Side chains at the interface of an antibody and a GNAT acetyltransferase

The starting design is an antibody Fv modelled against several strands and adjoining loops of a GNAT family acetyltransferase from Paenibacillaceae.

Target sequence: MEIDDLVWTPDITPGPMVRKTREQFLQQCPPGRQLVACLGPKLVGYLGFDHPTGLASNRHVYELNIAIHPDYQHRGIGRKLMEAMKQQAKADGVRKLSLRVLSTNQTAQAFYERCGFRVQGVLPEEFWLDGRYVDDILMWCPV

Starting design: VH: QVQLQESGPGLVKPSETLSLTCTVSGFNINGYEIHWVRQAPGKGLEWLGVINAFGNTSYNTPFTSRLTISVDTSKNQFSLKLSSVTAADTAVYYCARAQFDILDHWGQGTLVTVSS VL: EIVLTQSPDFQSVTPKEKVTITCRASQSVGSDLHWYQQKPDQSPKLLIKHASTLQSGIPSRFSGSGSGTDFTLTINSLEAEDAATYYCQQHYSTPWTFGQGTKLEIK

Backbone model:
Amino acid sequence: MEIDDLVWTPDITPGPMVRKTREQFLQQCPPGRQLVACLGPKLVGYLGFDHPTGLASNRHVYELNIAIHPDYQHRGIGRKLMEAMKQQAKADGVRKLSLRVLSTNQTAQAFYERCGFRVQGVLPEEFWLDGRYVDDILMWCPV
Amino acid sequence: QVQLQESGPGLVKPSETLSLTCTVSGFNINGYEIHWVRQAPGKGLEWLGVINAFGNTSYNTPFTSRLTISVDTSKNQFSLKLSSVTAADTAVYYCARAQFDILDHWGQGTLVTVSS
Amino acid sequence: EIVLTQSPDFQSVTPKEKVTITCRASQSVGSDLHWYQQKPDQSPKLLIKHASTLQSGIPSRFSGSGSGTDFTLTINSLEAEDAATYYCQQHYSTPWTFGQGTKLEIK
Repeated sequence: MEIDDLVWTPDITPGPMVRKTREQFLQQCPPGRQLVACLGPKLVGYLGFDHPTGLASNRHVYELNIAIHPDYQHRGIGRKLMEAMKQQAKADGVRKLSLRVLSTNQTAQAFYERCGFRVQGVLPEEFWLDGRYVDDILMWCPV
Repeated sequence: QVQLQESGPGLVKPSETLSLTCTVSGFNINGYEIHWVRQAPGKGLEWLGVINAFGNTSYNTPFTSRLTISVDTSKNQFSLKLSSVTAADTAVYYCARAQFDILDHWGQGTLVTVSS
Repeated sequence: EIVLTQSPDFQSVTPKEKVTITCRASQSVGSDLHWYQQKPDQSPKLLIKHASTLQSGIPSRFSGSGSGTDFTLTINSLEAEDAATYYCQQHYSTPWTFGQGTKLEIK
């Protein structure tokens, strides 16, 4: 697998790929800021980010979500997306990244720890999944 | 709500170009690929090709000389052009979206008949 | 190109019975196989992804199993609305290919 074919698509400022129909698009989809990793036409990784609220008092925070194509995991895509996210956050004046991860997803937790994230808090029994209660873990990283 | 809608002429003359549009809504196209699949009457499904929102494509081998798939991100529209059509190209044409190789939403399809 | 062969091509079934449809790939596709349902005059609808994962909103009477070259779609208690054509599809390599289809009819 070659990472050199990756396409990074930041949309922090209005741009033709993401924001050409911004008002129409935003009514049908959540406001989207994203970094995307592509191999040819295939999307192999995605990192979405947005402010957690509309409040001015916490505009220094991005809440993240990240997904890597199952067949392309463990190839450094997540790390490269996160490195790009940290650079974008610095450029945007953001000082804190946050995310949520299920307690049952220890692989992702280990990945976030390697990226500099630490546990911020735990929401006990936040979800009922597959016949059991699962905690939601809040993690954060300074930038 | 995720929606995909194919549109275009239902009748095309032999040797001409079949031209279709897939208009999509309800999702951020930058996170997905759009696939084109067709189905001749009474037959199975045939994959034609794929495009992402950045214009990268891949085509099924028999169609590489005749098929062009494109995107207009300002209109959330994906286009298919198939040149030099024959009766064998008569089919229902679908667009469908994928993320991580899962075709989870399909348009309703549009029948194109190639006839004199 | 990876050829997917379904069996049977056609089956007439009674409601409430268990139905099994098989898909065999000409080479290993790992778990990169999906199942679709297509009712007359409708587009295909995703049922099972990655061989065995039920798509959101699909009734639990549908299940999938298998890996490599041999895959099975099971309907544990057939309902009348399940009369349709069923297709397997591999995404292991391009070109993506579909099985020839299995048509289920209600007796």

All structures here, and all verdicts on whether binding rises, falls or holds, are computed rather than measured. Binder residues are labelled VH or VL and numbered sequentially along each chain.

In CDR-H1, VH Asn28 rests on target Gln34, while VH Glu33 lies against target Lys42 and Leu43 and hydrogen bonds to the latter's backbone. In CDR-H2, VH Val50, Asn52 and Asn56 gather around the target's Gly40–Pro41 loop, and VH Phe54 covers target Thr9, Val36 and Cys38. In CDR-H3, VH Phe100 sits on target Ala67, Ile68 and His69, and VH Asp101 forms a salt bridge with target Lys42 and a hydrogen bond with His69. This design is the first parent sequence, against which a variant is compared.

Trial 1 puts histidine in place of VL Asp32, a CDR-L1 residue close to target Asp71. On this prediction, the substitution would make binding much stronger, and it enters the parent sequence. The histidine rests against Asp71 and hydrogen bonds to it. The gain probably comes from exchanging repulsion between carboxylates for a favorable polar contact.

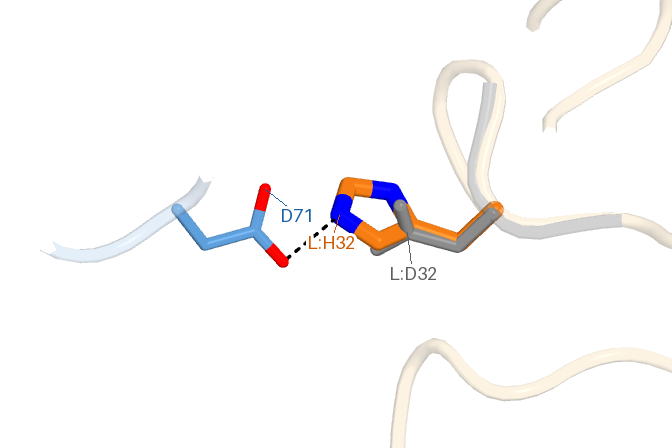
Histidine (orange) in place of VL Asp32 (gray), with target Asp71 in blue. In every panel, a dashed line is a polar contact in that particular model; the text counts only contacts that most of the models share.

Trial 2 puts phenylalanine in place of VH Asn52, which touches target Pro41 and hydrogen bonds to the backbone of Gly40 and Pro41. As far as predicted binding goes, this is severely detrimental, and the parent stands. The variant has no reliable pose. A phenyl ring cannot supply the amide's hydrogen bonds and may also crowd the loop.

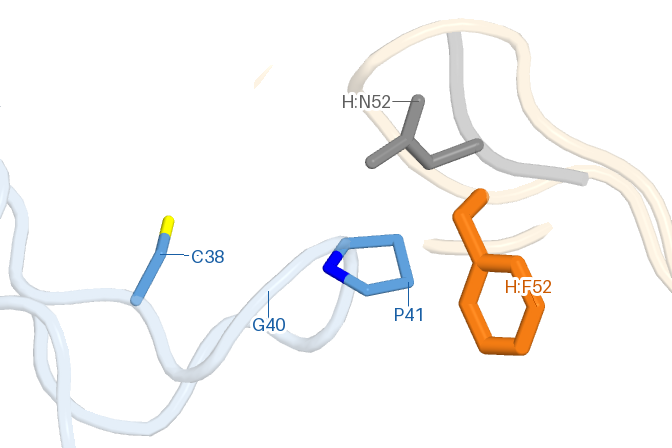
Phenylalanine in place of VH Asn52, with target Cys38, Gly40 and Pro41.

Trial 3 tests tyrosine in place of VH Asn56, which lies against target Gly40 and Pro41. Carrying tyrosine, the binder is expected to hold the target about as well as the parent does, so asparagine stays. The ring touches the same residues, suggesting that there is room for bulk here but little reward for it.

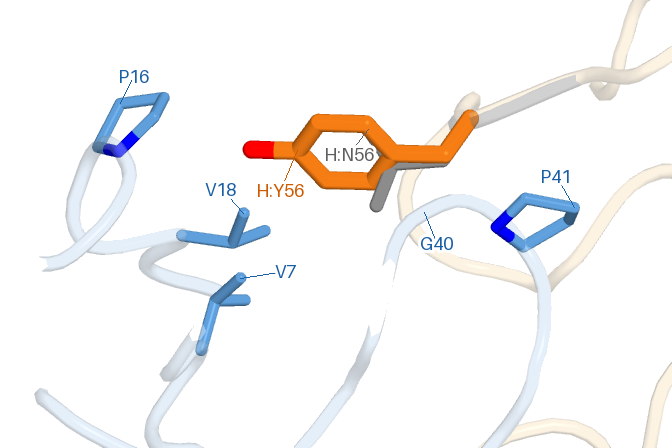
Tyrosine in place of VH Asn56, with target Val18, Gly40 and Pro41.

Trial 4 sets glutamate in place of VH Asn56, at that same loop contact. When it is introduced, the modelled complex is far weaker, and the parent is kept. No convincing arrangement emerges. Since the larger tyrosine is tolerated, the likelier problem is charge: a carboxylate is costly to strip of water against glycine and proline.

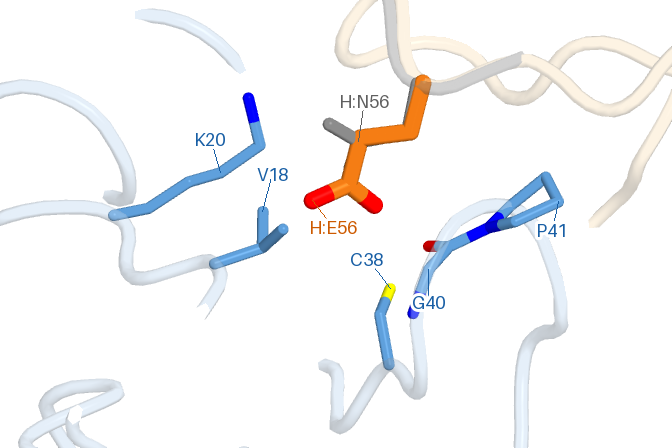
Glutamate in place of VH Asn56, with target Lys20, Gly40 and Pro41.

Trial 5 combines aspartate in place of VH Glu33, valine in place of VH Asn56 and tyrosine in place of VH Ser58. The glutamate meets target Lys42 and Leu43, the asparagine meets Gly40 and Pro41, and the serine grazes Pro41. This variant shows a large loss in computed affinity and is set aside. Its placement is uncertain. Aspartate may be too short to reach the Leu43 backbone, but any of the substitutions could be responsible.

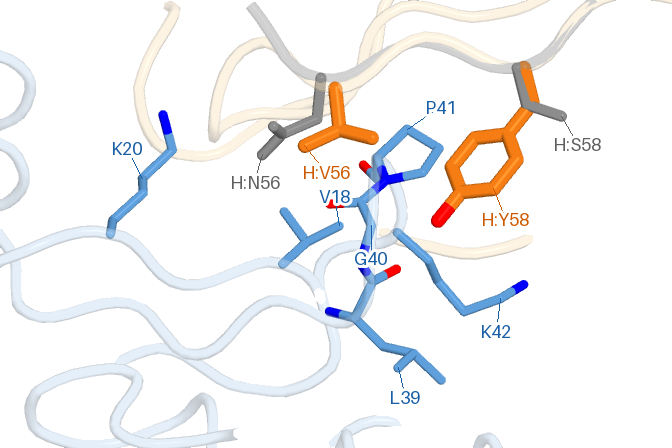
Valine in place of VH Asn56 and tyrosine in place of VH Ser58, with target Gly40, Pro41 and Lys42.

Trial 6 puts glutamine in place of VH Phe100, which in the current parent lies across target Gly45, Tyr46 and Ala67 through Pro70. As a result, much predicted affinity is lost, and phenylalanine stays. The variant cannot be placed with confidence. A flexible polar side chain is probably a poor replacement for a flat hydrophobic ring on this broad patch.

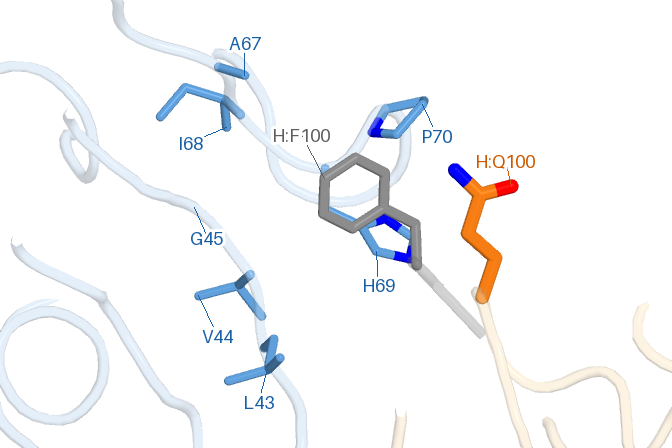
Glutamine in place of VH Phe100, with target Gly45, Ala67, Ile68, His69 and Pro70.

Trial 7 brings leucine in place of VH Phe54, glutamate in place of VH Phe100 and tyrosine in place of VH Asp101. The old residues respectively touch target Val36 and Cys38, cover the patch around Ile68, and pair with Lys42 and His69. On this prediction, binding would be far weaker, so none is kept. There is no dependable pose. Losing both ring packing and a salt bridge is a plausible cause, though the effects cannot be separated.

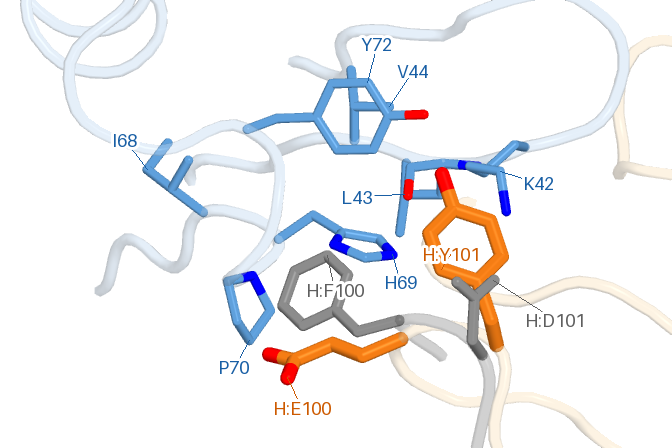
Glutamate in place of VH Phe100 and tyrosine in place of VH Asp101, with target Lys42, Ile68, His69 and Pro70.

Trial 8 tests glycine in place of VH Thr57, which only brushes target Pro41. For predicted binding, the substitution is roughly neutral, and threonine remains. Glycine also brushes Pro41, but the binder shifts and VH Asn56 leaves target Gly40 and Pro41. Apparently neither that packing nor the threonine side chain is essential.

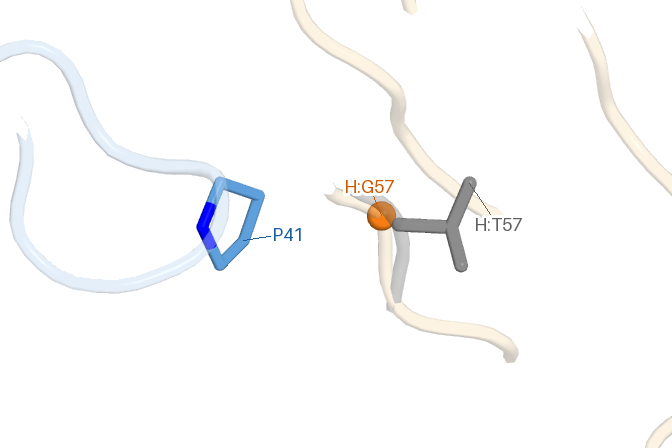
Glycine in place of VH Thr57, with target Pro41.

Trial 9 puts phenylalanine in place of VH Gly31, leucine in place of VH Phe54 and phenylalanine in place of VH Gln99. The glycine backbone hydrogen bonds to target Gln34, the old ring touches Val36 and Cys38, and the glutamine rests on Tyr46. Carrying these substitutions, the binder forms a far weaker modelled interaction, and the parent stands. Without a trustworthy pose, contacts cannot show which is at fault.

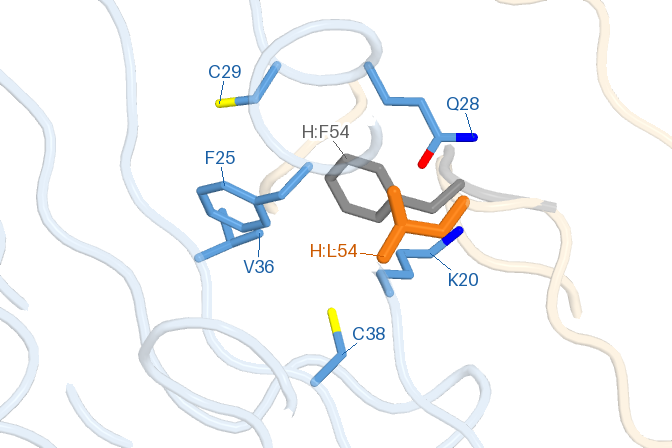
Leucine in place of VH Phe54, with target Phe25, Val36 and Cys38.

Trial 10 combines serine in place of VH Asn28, phenylalanine in place of VH Gly31 and tyrosine in place of VH Phe54. In the parent, the asparagine skims target Arg33 and Gln34, the glycine bonds to Gln34, and the ring meets Val36 and Cys38. When these are introduced, the predicted complex is tighter, and all three join the parent sequence.

VH Ser28 makes a backbone-to-backbone hydrogen bond with target Leu26 and also bonds to the Cys29 backbone. VH Phe31 spreads over target Phe25, Leu26, Cys29, Gln34, Tyr46 and Gly48, and VH Tyr54 rests on Val36. Elsewhere, VH Ser58 settles onto target Pro41 and VH Gln99 draws back from Tyr46. Covering surface that glycine cannot reach may help, but the credit belongs to the set.

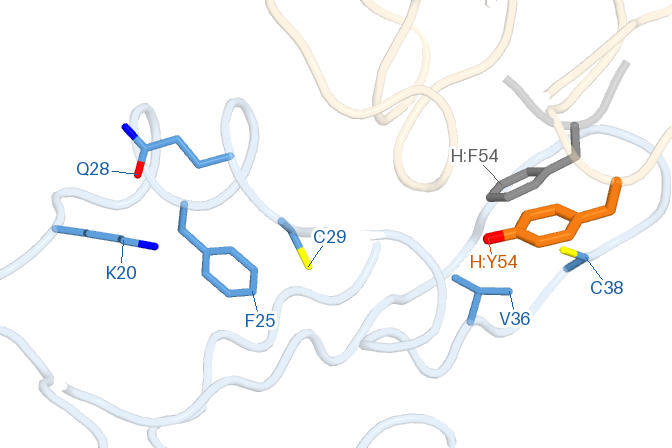
Tyrosine in place of VH Phe54, with target Phe25, Val36 and Cys38.

Trial 11 puts tyrosine in place of VH Phe27, threonine in place of VH Ser28 and valine in place of VH Asn30. The phenylalanine grazes target Leu26 and Gln27, the serine hydrogen bonds to Leu26 and Cys29, and the asparagine to Gln34. The variant shows a large loss in computed affinity and is dropped. The binder moves, leaving the tyrosine without lasting contact and the other two only brushing the target. VH Phe31 also loses target Gly48, and VH Phe100 loses Tyr46. The missing hydrogen bonds may have helped to seat CDR-H1.

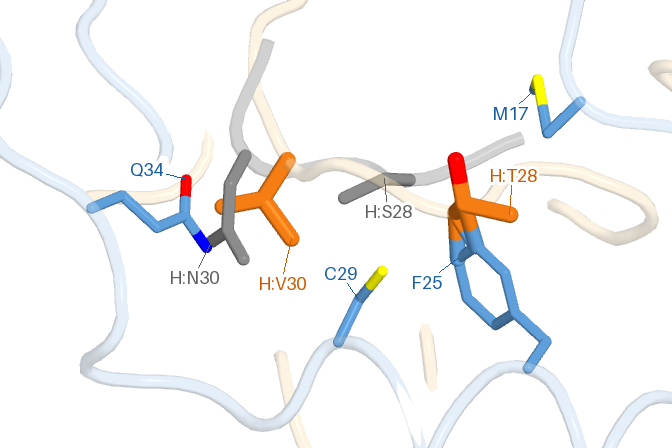
Valine in place of VH Asn30 and threonine in place of VH Ser28, with target Phe25, Cys29 and Gln34.

Trial 12 restores phenylalanine in place of VH Tyr54, which rests on target Val36. As a result, predicted affinity is lost, and tyrosine stays. The pose shifts, with phenylalanine touching both Val36 and Cys38. This comparison isolates the hydroxyl as useful in this parent, although the contacts do not explain why.

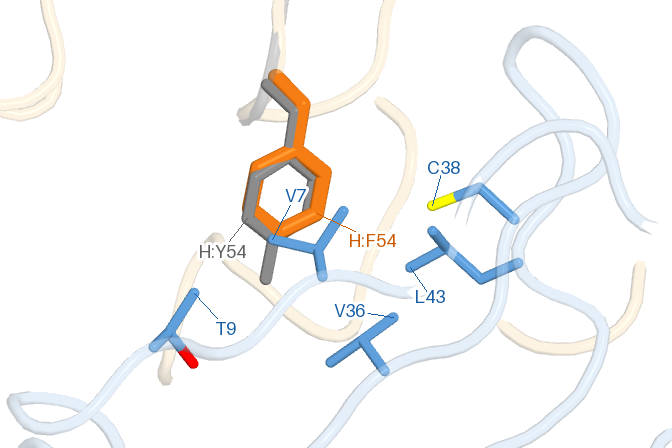
Phenylalanine in place of VH Tyr54, with target Thr9, Val36 and Cys38.

Trial 13 brings tyrosine in place of VH Phe31, histidine in place of VH Tyr54 and proline in place of VH Ser58. The old residues respectively meet the surface around target Gln34 and Tyr46, Val36, and Pro41. On this prediction, binding would be much weaker, and the parent is kept. No clear binding mode appears. Added polarity on hydrophobic surfaces or proline's backbone restraint could each contribute.

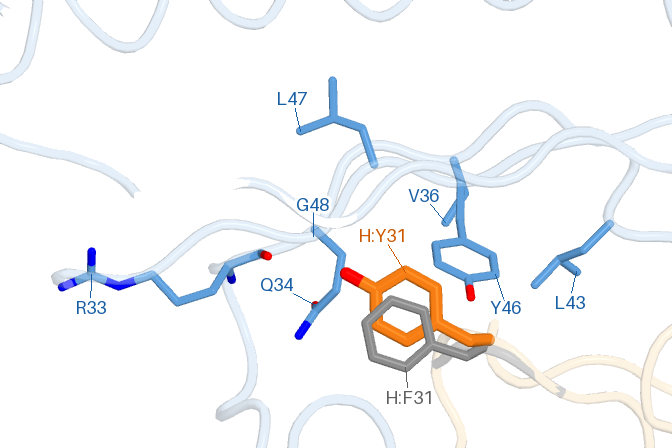
Tyrosine in place of VH Phe31, with target Gln34, Tyr46 and Gly48.

Trial 14 combines isoleucine in place of VH Ser58, arginine in place of VH Gln99 and leucine in place of VH Phe100. The serine touches target Pro41, the glutamine skims Leu26 and Tyr46, and the ring covers Tyr46 and Ala67 through Pro70. As far as modelled binding goes, the set is highly detrimental and is not retained. Its pose is unresolved. The loss fits a need for the ring at VH position 100 without isolating it.

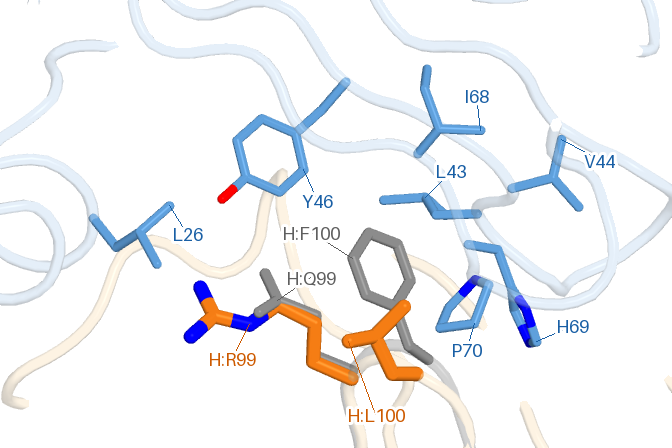
Leucine in place of VH Phe100 and arginine in place of VH Gln99, with target Leu26, Tyr46, Ile68 and His69.

Trial 15 puts phenylalanine in place of VH Glu33, tryptophan in place of VH Tyr54 and methionine in place of VH Thr57. The glutamate engages target Lys42 and Leu43, the tyrosine touches Val36, and the threonine grazes Pro41. Carrying these, the binder is expected to interact far more weakly than the parent, which stands. No reliable fit is found. Every replacement is larger, so crowding is plausible, as is loss of the hydrogen bond to Leu43.

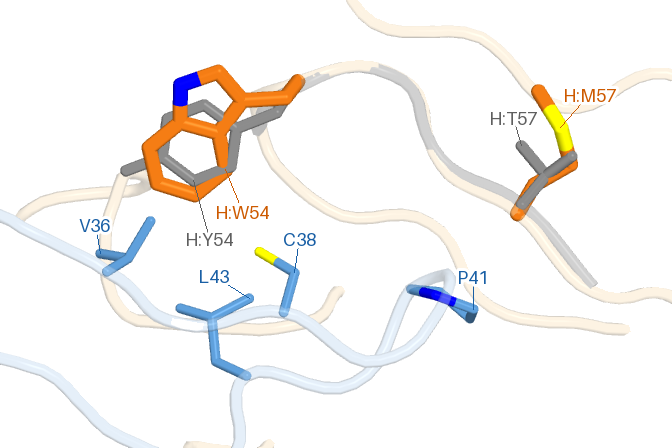
Tryptophan in place of VH Tyr54 and methionine in place of VH Thr57, with target Val36, Cys38, Pro41 and Leu43.

Trial 16 tests glutamine in place of VH Asn52, which bonds to the backbone of target Gly40 and Pro41 and lies against Pro41 and Leu43. When it is introduced, the computed complex is far weaker, so asparagine stays. The variant's position is in doubt. Glutamine keeps the amide but adds a methylene, which suggests, together with trial 2, that length matters here as well as chemistry.

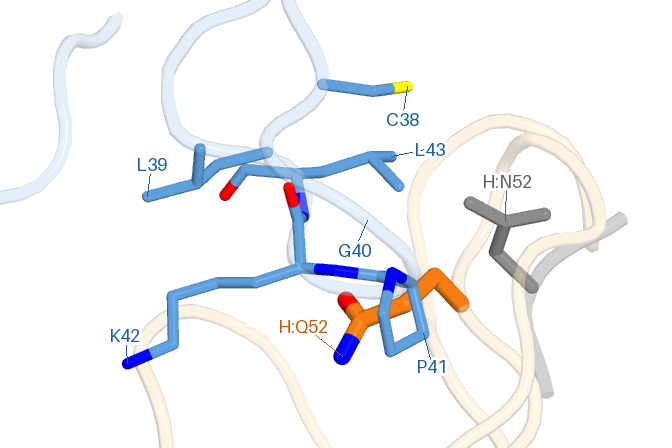
Glutamine in place of VH Asn52, with target Gly40, Pro41 and Leu43.

Trial 17 combines asparagine in place of VH Ser28, isoleucine in place of VH Phe31 and alanine in place of VH Ser58. The old residues respectively bond to target Leu26 and Cys29, cover the surface around Gln34 and Tyr46, and touch Pro41. This variant shows a gain in predicted affinity and becomes the parent sequence. VH Asn28 hydrogen bonds to target Gln34, VH Ile31 rests on Tyr46, and VH Ala58 hardly reaches Pro41. These positions now touch less of the target, so contacts alone do not explain the gain, and no one substitution can claim it.

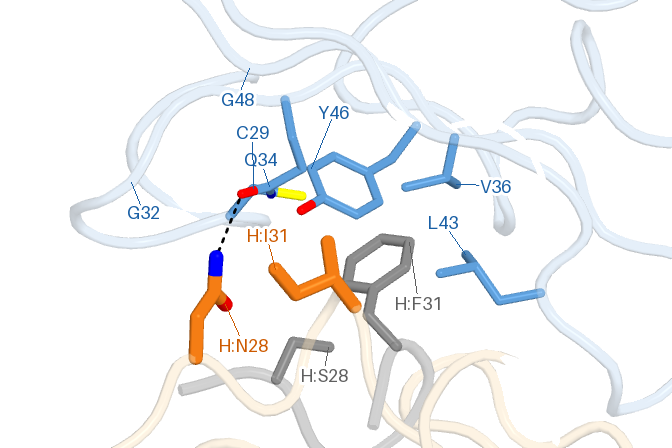
Isoleucine in place of VH Phe31 and asparagine in place of VH Ser28, with target Cys29, Gln34 and Tyr46.

The trial 17 variant is the best overall, with a confidently modelled interface and far stronger predicted binding than the start. It differs from the start by histidine in place of VL Asp32, isoleucine in place of VH Gly31, tyrosine in place of VH Phe54 and alanine in place of VH Ser58.

Final design: VH: QVQLQESGPGLVKPSETLSLTCTVSGFNINIYEIHWVRQAPGKGLEWLGVINAYGNTAYNTPFTSRLTISVDTSKNQFSLKLSSVTAADTAVYYCARAQFDILDHWGQGTLVTVSS VL: EIVLTQSPDFQSVTPKEKVTITCRASQSVGSHLHWYQQKPDQSPKLLIKHASTLQSGIPSRFSGSGSGTDFTLTINSLEAEDAATYYCQQHYSTPWTFGQGTKLEIK

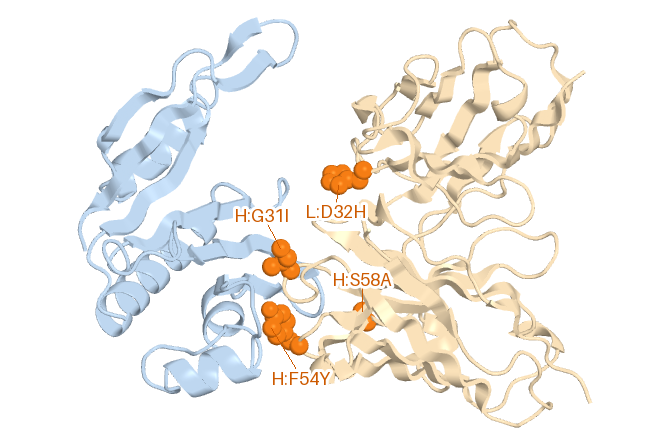
The whole final complex, with the target pale blue, the binder pale orange and side chains that differ from the start as orange spheres.

Against this target, the predictions favor a short amide, VH Asn52, at the backbone of target Gly40 and Pro41, and a hydrophobic ring, VH Phe100, across target Tyr46 and Ala67 through Pro70. They also favor a hydrogen bond partner, VL His32, opposite target Asp71, and tyrosine over phenylalanine at VH position 54 on target Val36. Single substitutions support each of these preferences.

The best design also keeps VH Glu33 at the target's Leu43 backbone and VH Asp101 at Lys42 and His69, with hydrophobic VH Ile31 on Tyr46 and polar VH Asn28 at Gln34. The evidence for these is less direct, because they change only in combination. VH positions 56 and 57 allow some variation. The predictions argue against acidic residues at VL position 32 or VH position 56, longer or bulkier side chains at VH position 52, and giving up the ring at VH position 100.